The starting design is a 67-residue minibinder aimed at a pseudouridylate synthase from Bacteroidota. Everything said here about binding, from the structures to the outcomes, comes from computation rather than measurement.

Target sequence, possibly a single domain of the enzyme: MSMDFERLDIKRLIPQQEPFVMVGILHFCDEATTRTSFTIEGDNIFVDNGVFMQAGILENVAQTCAVRQGFLTINQPVRLGFIGAINDFCFSGYLPQVGDTIHTEIDVTAEIGNIIMMEAKVECRQNAIAWGKMKVALME

Starting binder: LIELRIEFYKLLQEVIDMEAKKNGKGKAKISLELPVPKSNGNLTEEEIKIHEKAFKQAIKKLEKILQ

A model of the two together, with the target as the first chain:
């Protein structure tokens, strides 16, 4: 049975509220893998001179993890999370333009206590623009 | 809380920019460990204070890196 993830209101799955929402659409989610997309709008707080900054890409990755948590625990209150580590996280140097959509995949490699360890890949215009490892700590 | 989060990401972007200058062409590779506060499982107001403390501690670490 296929889940229609795109019908979910992604904002109800995460603790962040505007203007600090950096995920748009959930495309796939299970315990191991989550895929989201996010379209860059001109009034986004991470947009500078028409481009979306790398700090915004990191927040998008962290919020993709938050979306995973919200989806997997949909019958429980949403939990606050923190970036606990960024490891070997690479940026290509390409910055998404206003109007671009970034596509993010996280793959959870371990979940120990309140720490979620993941590998992430972010693409824009079918090219990898950021990739690496992140640890997100959830408040209990 | 929004103001602390914005400050954290502004400093994080400065760290990324510093690394990008070392490599040229805007490419950067970063690794950093950030402080994570321990929750006692208390009410929502306590959770907000813990979140603020985490961002303040993370900001201090980023400022040291940028010195």
């Amino acid at each position: 049975m296929s889940m229609d993830f795109e019908r979910l209101d992604i904002k109800r799955l995460i603790p962040q509220q505007e203007p600090f929402v950096m995920v748009g659409i959930l495309h796939f989610c299970d315990e191991a893998t989550t895929r989201t997309s996010f379209t860059i709008e001109g009034d986004n707080i991470f947009v500078d001179n028409g481009v979306f900054m790398q700090a915004g890409i990191l927040e998008n990755v962290a919020q993709t993890c938050a979306v995973r948590q919200g989806f997997l625990t949909i019958n429980q209150p949403v939990r606050l999370g923190f970036i606990g580590a960024i490891n070997d996280f690479c940026f290509s140097g390409y910055l998404p333009q206003v109007g671009d959509t970034i596509h993010t995949e996280i793959d959870v490699t371990a979940e120990i206590g309140n720490i979620i360890m993941m590998e992430a890949k972010v693409e824009c215009r079918q090219n990898a623009i950021a990739w690496g490892k992140m640890k997100v700590a959830l408040m209990e | 809380l929004i103001e602390l989060r914005i400050e954290f990401y502004k400093l994080l972007q400065e760290v990324i920019d510093m690394e990008a200058k070392k490599n040229g062409k805007g490419k950067a590779k970063i690794s950093l460990e950030l402080p994570v506060p321990k929750s006692n499982g208390n009410l929502t107001e306590e959770e907000i204070k813990i979140h603020e403390k985490a961002f303040k501690q993370a900001i201090k670490k980023l400022e040291k890196i940028l010195q």

The binder's first helix lies across target F20, F46, Q54 and L58, and its Y9 hydrogen-bonds to target E59. Binder residues 28 to 34 pair with the target backbone between G84 and F91, as neighbouring strands do in a sheet. The second helix rests against target F82 and M139. Each mutant is compared with the baseline, the best design up to that point. Residues belong to the binder unless identified as the target's.

## Mutant 1: a loop asparagine

N40->D is predicted to be tolerated, without improving on the baseline. Neither the amide nor the acid makes a lasting contact with the target in this pose, which probably explains why the added charge matters so little.

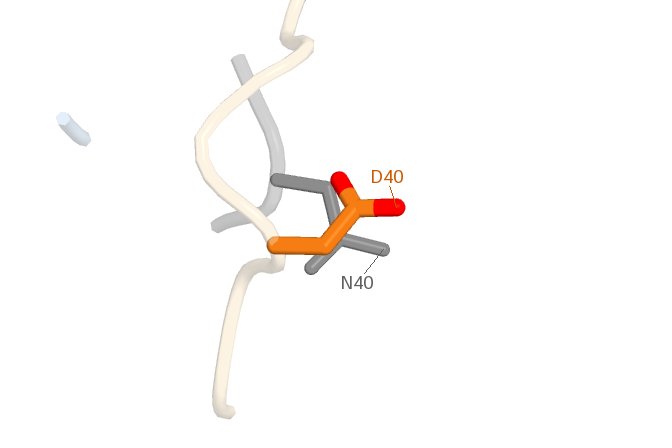
N40->D, with no target residue near enough to draw; close-ups show the old side chain in gray, the new one in orange and target residues in blue. Throughout, dashed lines are the polar contacts of just the one model drawn; a bond that most other predictions lack is treated as absent in the text.

## Mutant 2: both helices

With R5->I and H51->F, predicted affinity is about unchanged, and neither is kept. Isoleucine meets target F20 just as arginine does. In the second helix, phenylalanine retains histidine's contact with target F82 and also reaches target L80 and M139, but this broader nonpolar contact brings the pair no evident gain.

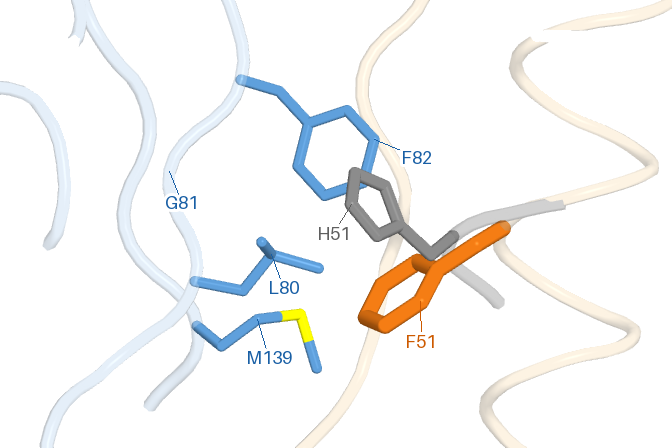
H51->F among target L80, G81, F82 and M139.

## Mutant 3: around the first strand

K27->I with S31->Y is expected to reduce affinity, so the baseline stands. Loop residue K27 lies against target S92, which isoleucine only grazes. Tyrosine leans on target N87 and D88 and still hydrogen-bonds to the latter, but lacks serine's bond to its backbone. I30 also parts from target F91. Any of these losses may outweigh a new salt bridge between K29 and target D88.

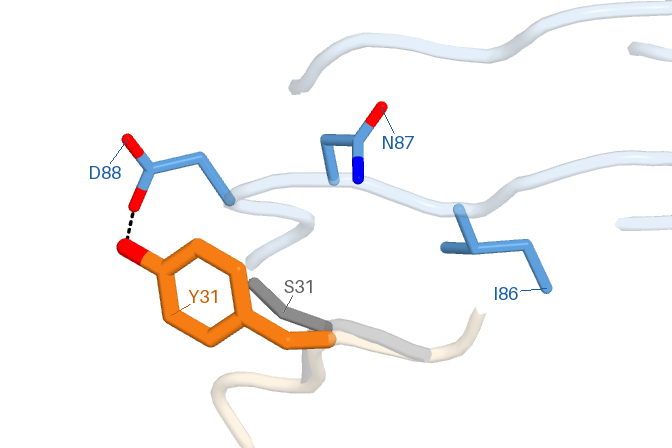
S31->Y beside target I86, N87 and D88.

## Mutant 4: two basic residues

R5->Q with K38->M is predicted to be advantageous, and this mutant becomes the baseline. Glutamine keeps the first helix's contact with target F20. In the second strand, K38 has no stable partner, whereas methionine settles among target C65, A66, Q69, G81, F82, I83 and V136, and its backbone bonds to that of target G81. The whole pose shifts. Burying a flexible, uncharged side chain in this largely nonpolar pocket is a plausible source of the gain, although the mutations are not tested separately.

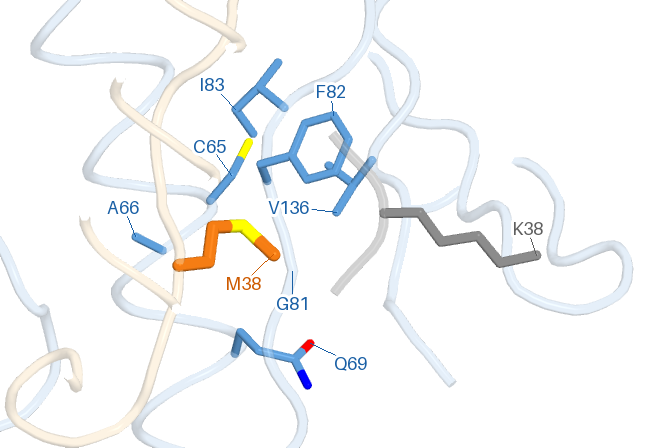
K38->M among target C65, A66, Q69, G81, F82, I83 and V136, with the old binder laid onto the new pose.

## Mutant 5: a strand proline

Predicted affinity rises with P35->N, which is carried forward. Proline only brushes target I83, while asparagine forms backbone hydrogen bonds with target I83 and G84. Proline has no amide hydrogen to donate and restricts the chain's shape, so the benefit probably comes from letting the second strand pair properly, more than from the asparagine side chain.

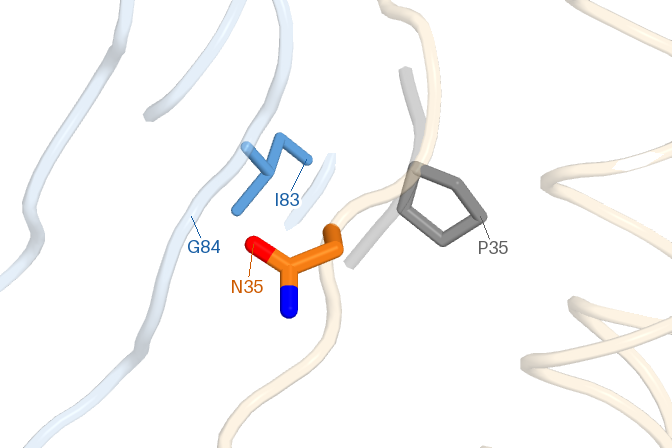
P35->N beside target I83 and G84, with the old binder laid onto the new pose.

## Mutant 6: loop and second helix

Computed binding goes down with N40->L and K56->R, and both are dropped. In the current baseline N40 has joined the interface, touching target Q17 and F20 and hydrogen-bonding to the backbone of the former. Leucine's side chain cannot make that bond and merely skims target F20. Position 56 has no lasting contact in either form, making the loop mutation the likelier cause.

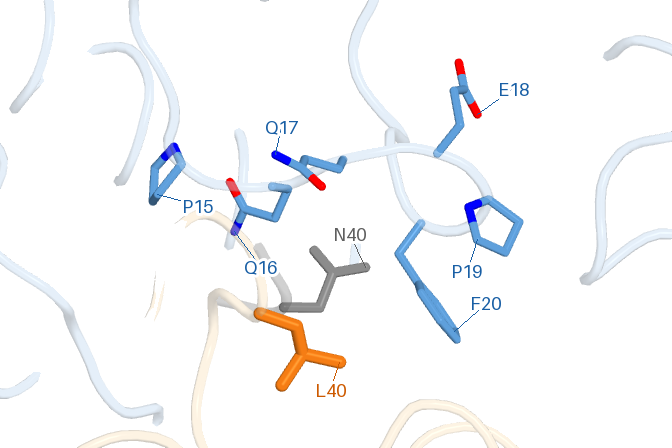
N40->L beside the target loop from P15 to F20.

## Mutant 7: smaller side chains

V36->A with S39->G is expected to enhance affinity, giving a new baseline. Alanine keeps the second strand's backbone bond to target I83 but gives up valine's packing there, and glycine loses most of serine's contact with target P15. Meanwhile N40 gains a backbone bond to target P15. Less bulk or more flexibility may let the loop settle against the target, though the share of each mutation is unknown.

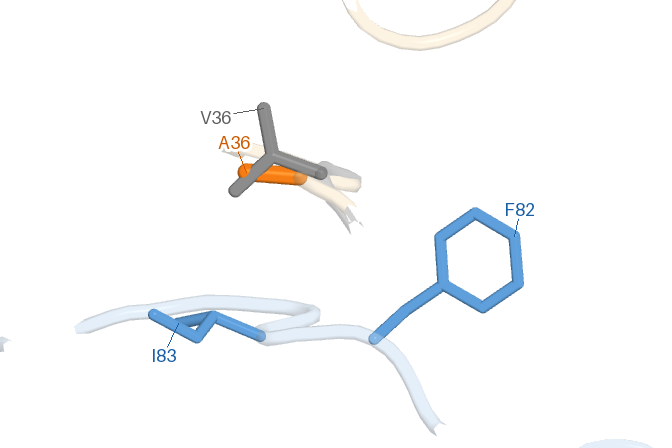
V36->A beside target F82 and I83.

## Mutant 8: two aromatic rings

The mutant carrying M38->F and G41->Y is less likely to bind, by the model, and is set aside. Phenylalanine occupies methionine's pocket but trades the backbone bond with target G81 for one with target Q16. Tyrosine reaches target P19 and F20, while glycine's backbone bond to target P15 disappears. The rings seem to add contact at the expense of the existing backbone fit.

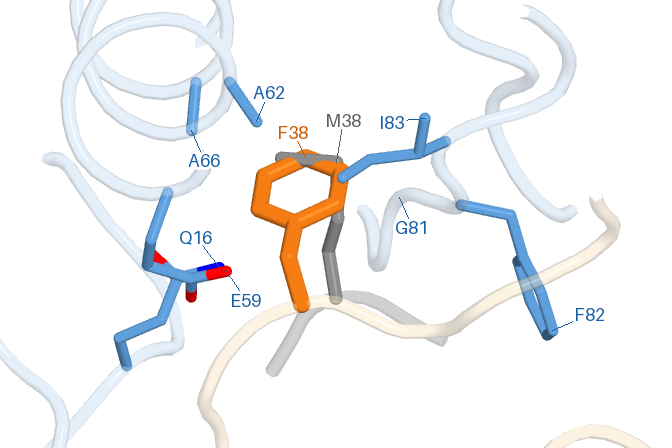
M38->F among target Q16, E59, A62, A66, G81, F82 and I83.

## Mutant 9: the helix tyrosine

Y9->H is predicted to be tolerated, and the baseline keeps its tyrosine. Histidine touches the same target residues, F20, F46 and E59, without the hydrogen bond to the glutamate. That bond appears dispensable when a ring still covers the patch, although new contacts elsewhere, such as I6 with target I45, may compensate.

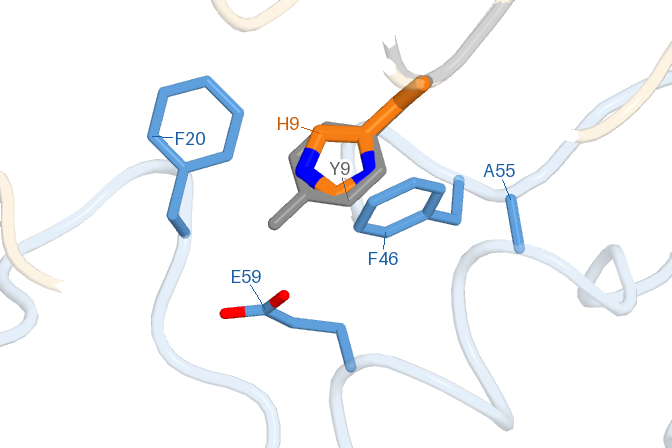
Y9->H among target F20, F46, A55 and E59.

## Mutant 10: the interface rim

D17->V with K27->H leaves computed binding about level, and neither is adopted. Valine loses the first helix's glancing contact between D17 and target Q54. Histidine stays against target S92 and adds a hydrogen bond to its backbone. Such a peripheral bond may gain little because it replaces one to water.

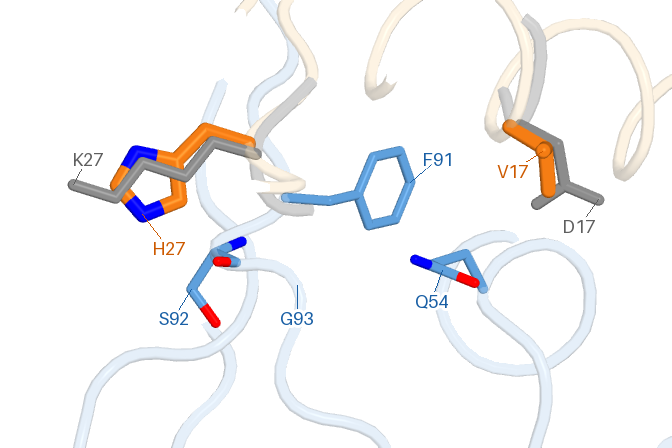
K27->H and D17->V near target Q54, F91, S92 and G93.

## Mutant 11: redistributing bulk

Y9->V with A36->W is predicted to be damaging, so the baseline holds. Valine still meets target F20 and F46 but no longer reaches target E59. Tryptophan spreads over target L58, E59, A62 and I83, while its neighbour N35 loses its backbone bonds to target I83 and G84. The extra surface apparently fails to repay the disturbed pairing or the missing tyrosine.

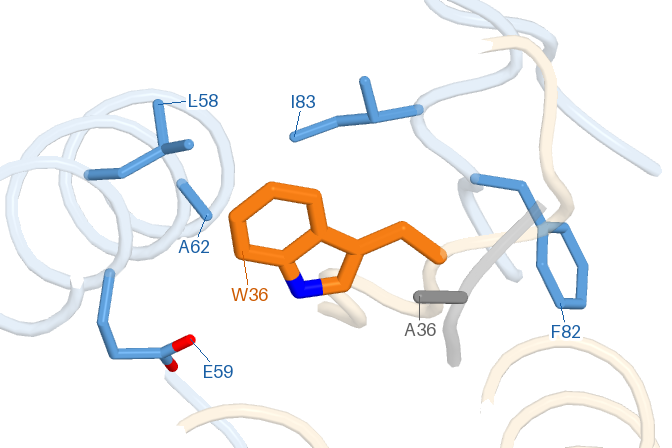
A36->W among target L58, E59, A62, F82 and I83.

## Mutant 12: two loop amides

Predicted affinity falls with N40->M and N42->H, and neither is kept. Methionine lies against target P15, Q16 and L80 without asparagine's hydrogen bonds to the backbone of target P15 and Q17. Histidine makes fuller contact with target Q17 than N42 does. As with leucine at position 40, nonpolar contact seems a poor substitute for those bonds.

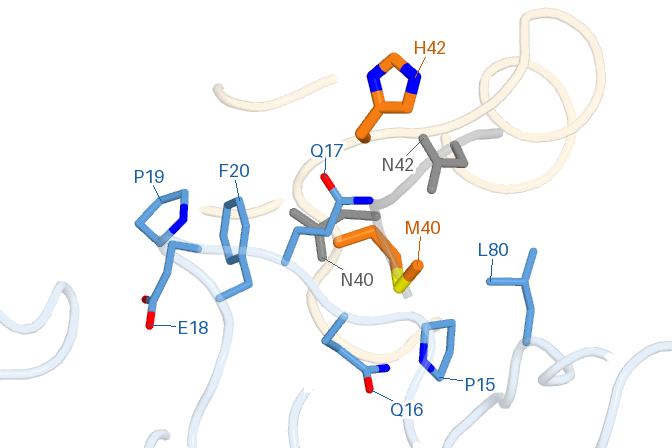
N40->M and N42->H beside target P15 to F20 and L80.

## Mutant 13: aliphatic residues in the helices

Y9->V with A54->L is expected to reduce affinity and is not carried forward. Of tyrosine's partners, valine retains only target F46. Leucine loses alanine's faint contact with target F82, and N35 again loses its backbone bonds. Both mutants containing V9 fare worse, which suggests that valine is too small here, though neither isolates it.

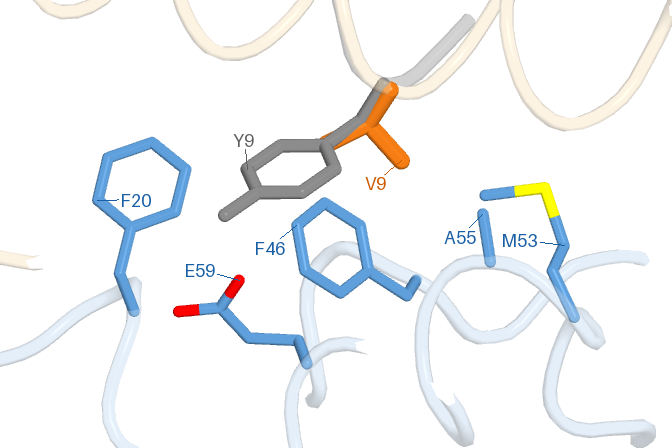
Y9->V among target F20, F46, M53, A55 and E59.

## Mutant 14: revisiting position 5

Q5->R with A58->Q makes no appreciable difference to predicted affinity, and the baseline stays. The restored arginine touches target F20 as glutamine does, and position 58 in the second helix remains unengaged. This supports the inference that M38 accounts for the gain in mutant 4.

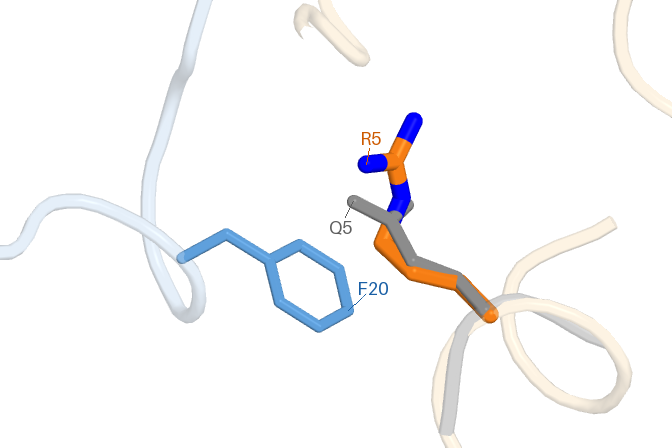
Q5->R beside target F20.

## Mutant 15: a shorter acid

E47->D is predicted to be tolerated but does not displace the baseline. Both acids rest against target L80, so this second-helix contact seems insensitive to a small change in length.

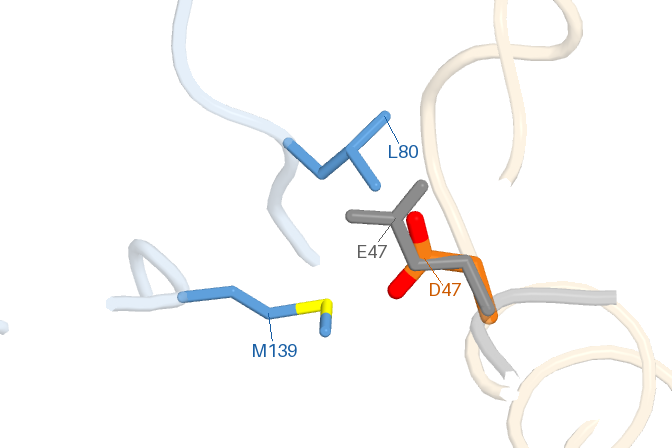
E47->D near target L80 and M139.

## Mutant 16: first strand and loop

Computed binding goes down sharply with A28->V and N40->K, and both are discarded. Valine keeps the backbone bond to target F91 and adds packing against it. Lysine, however, only grazes target P15 and Q16, forfeiting asparagine's hydrogen bonds, and I6 loses target F20. Detachment of the loop is the likeliest explanation, although V28 may contribute.

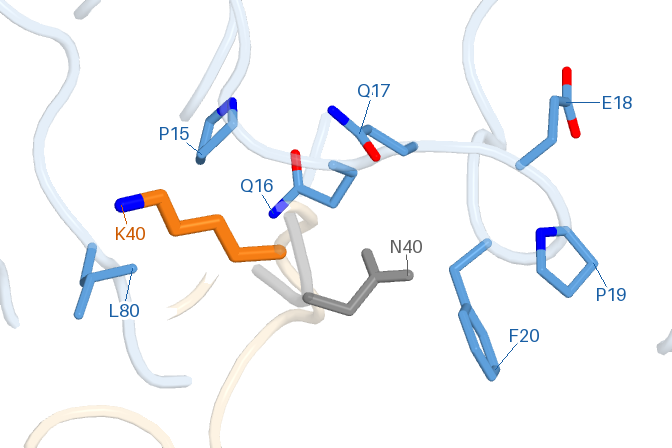
N40->K beside target P15 to F20 and L80.

## Mutant 17: two added charges

L12->K with G41->E is predicted to be severely damaging, leaving the baseline in place. In the first helix, lysine still touches target L58 but brings a charge to a nonpolar contact. Glutamate keeps the backbone bond to target P15 and meets target Q17, while N40 loses its packing against target Q17 and F20. Burial of charge, crowding of the loop or both could be responsible.

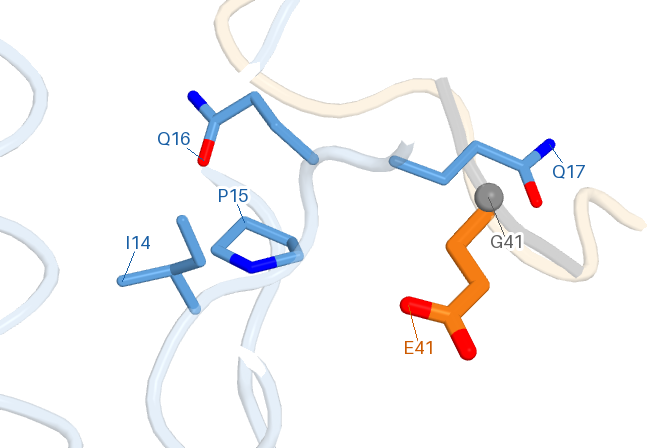
G41->E beside target I14, P15, Q16 and Q17.

## Mutant 18: first-strand side chains

Predicted affinity holds roughly steady with K29->L and S31->N, which are not retained. Leucine keeps contact with target D88 but loses target C90. Asparagine preserves serine's bond to the backbone of target D88, though not to its side chain, and touches target N87. N35 loses its backbone bonds here too, so that loss need not by itself lower predicted affinity.

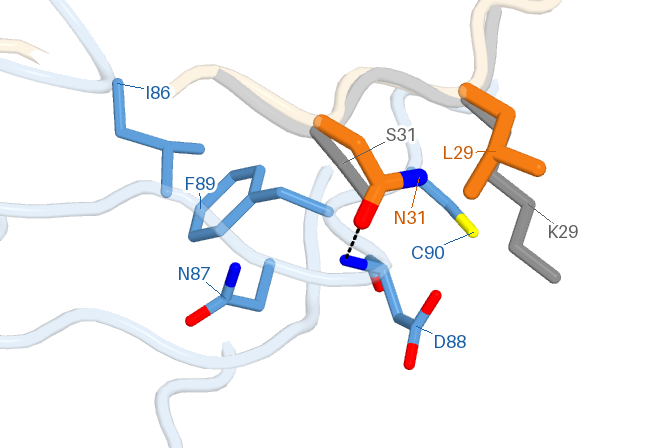
S31->N and K29->L along target I86 to C90.

## Mutant 19: branched side chains

With E33->I and I50->V the binder is far less likely to bind, by the model, and the baseline is unchanged. In the first strand, isoleucine rests on target A85, which glutamate scarcely reaches. In the second helix, valine keeps the contact with target M139. Elsewhere L12 leaves target L58, and hydrogen bonds from S31 to target D88 and from N35 to target I83 disappear. These scattered changes do not readily explain so large a fall.

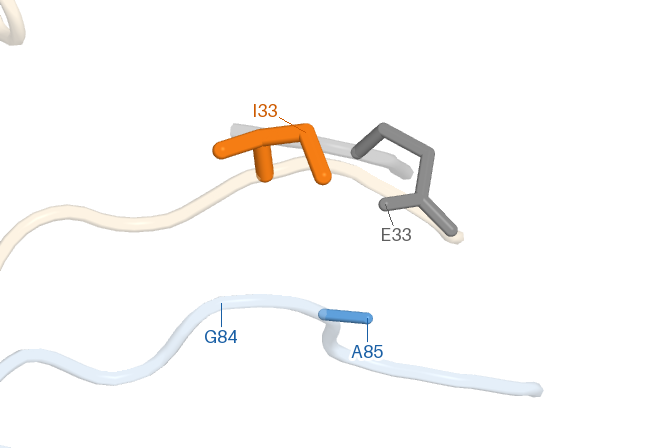
E33->I beside target G84 and A85.

## The resulting design

The best design is mutant 7, which carries R5->Q, P35->N, V36->A, K38->M and S39->G. Its predicted binding is far better than that of the starting design, and its interface is modelled with confidence.

Final binder: LIELQIEFYKLLQEVIDMEAKKNGKGKAKISLELNAPMGNGNLTEEEIKIHEKAFKQAIKKLEKILQ

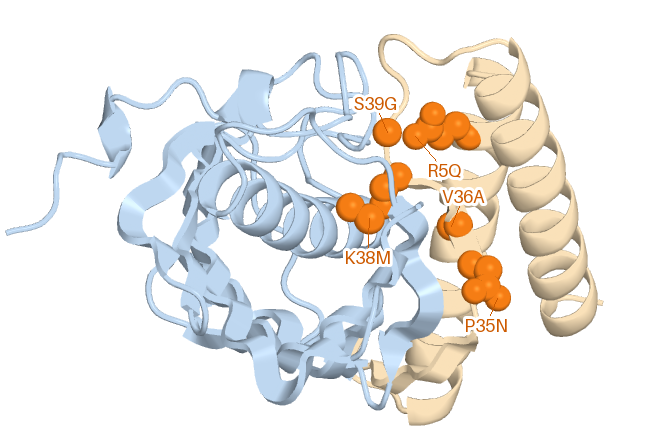
The final complex, with the target in pale blue, the binder in pale orange and the side chains that differ from the start as orange spheres.

## What this target wants

The predictions favor a binder that pairs its backbone with the target from G81 to F91 and places a flexible nonpolar side chain, M38, in the pocket lined by target A62, F82, I83 and V136. They prefer asparagine to proline at position 35, and small residues at 36 and 39 taken together. Beyond these, N40 and G41 hold the target's P15 to Q17 loop through hydrogen bonds.

In the first helix, the favored pattern is a ring at position 9, tyrosine or histidine, over target F20 and F46, with nonpolar L12 against target L58. Q13 and I16 also sit in the interface but are untested. Positions 5, 47 and 51 accept the substitutions tried.

The predictions argue against leucine, methionine or lysine at 40 once the loop is engaged, large residues at 41, valine at 9, aromatic bulk at 31, 36 or 38, charge at 12, and the combination of I33 and V50. Each of these warnings comes from double mutants, so individual blame remains uncertain. Overall, the predictions favor a filled pocket and close backbone pairing over simply adding side-chain contact.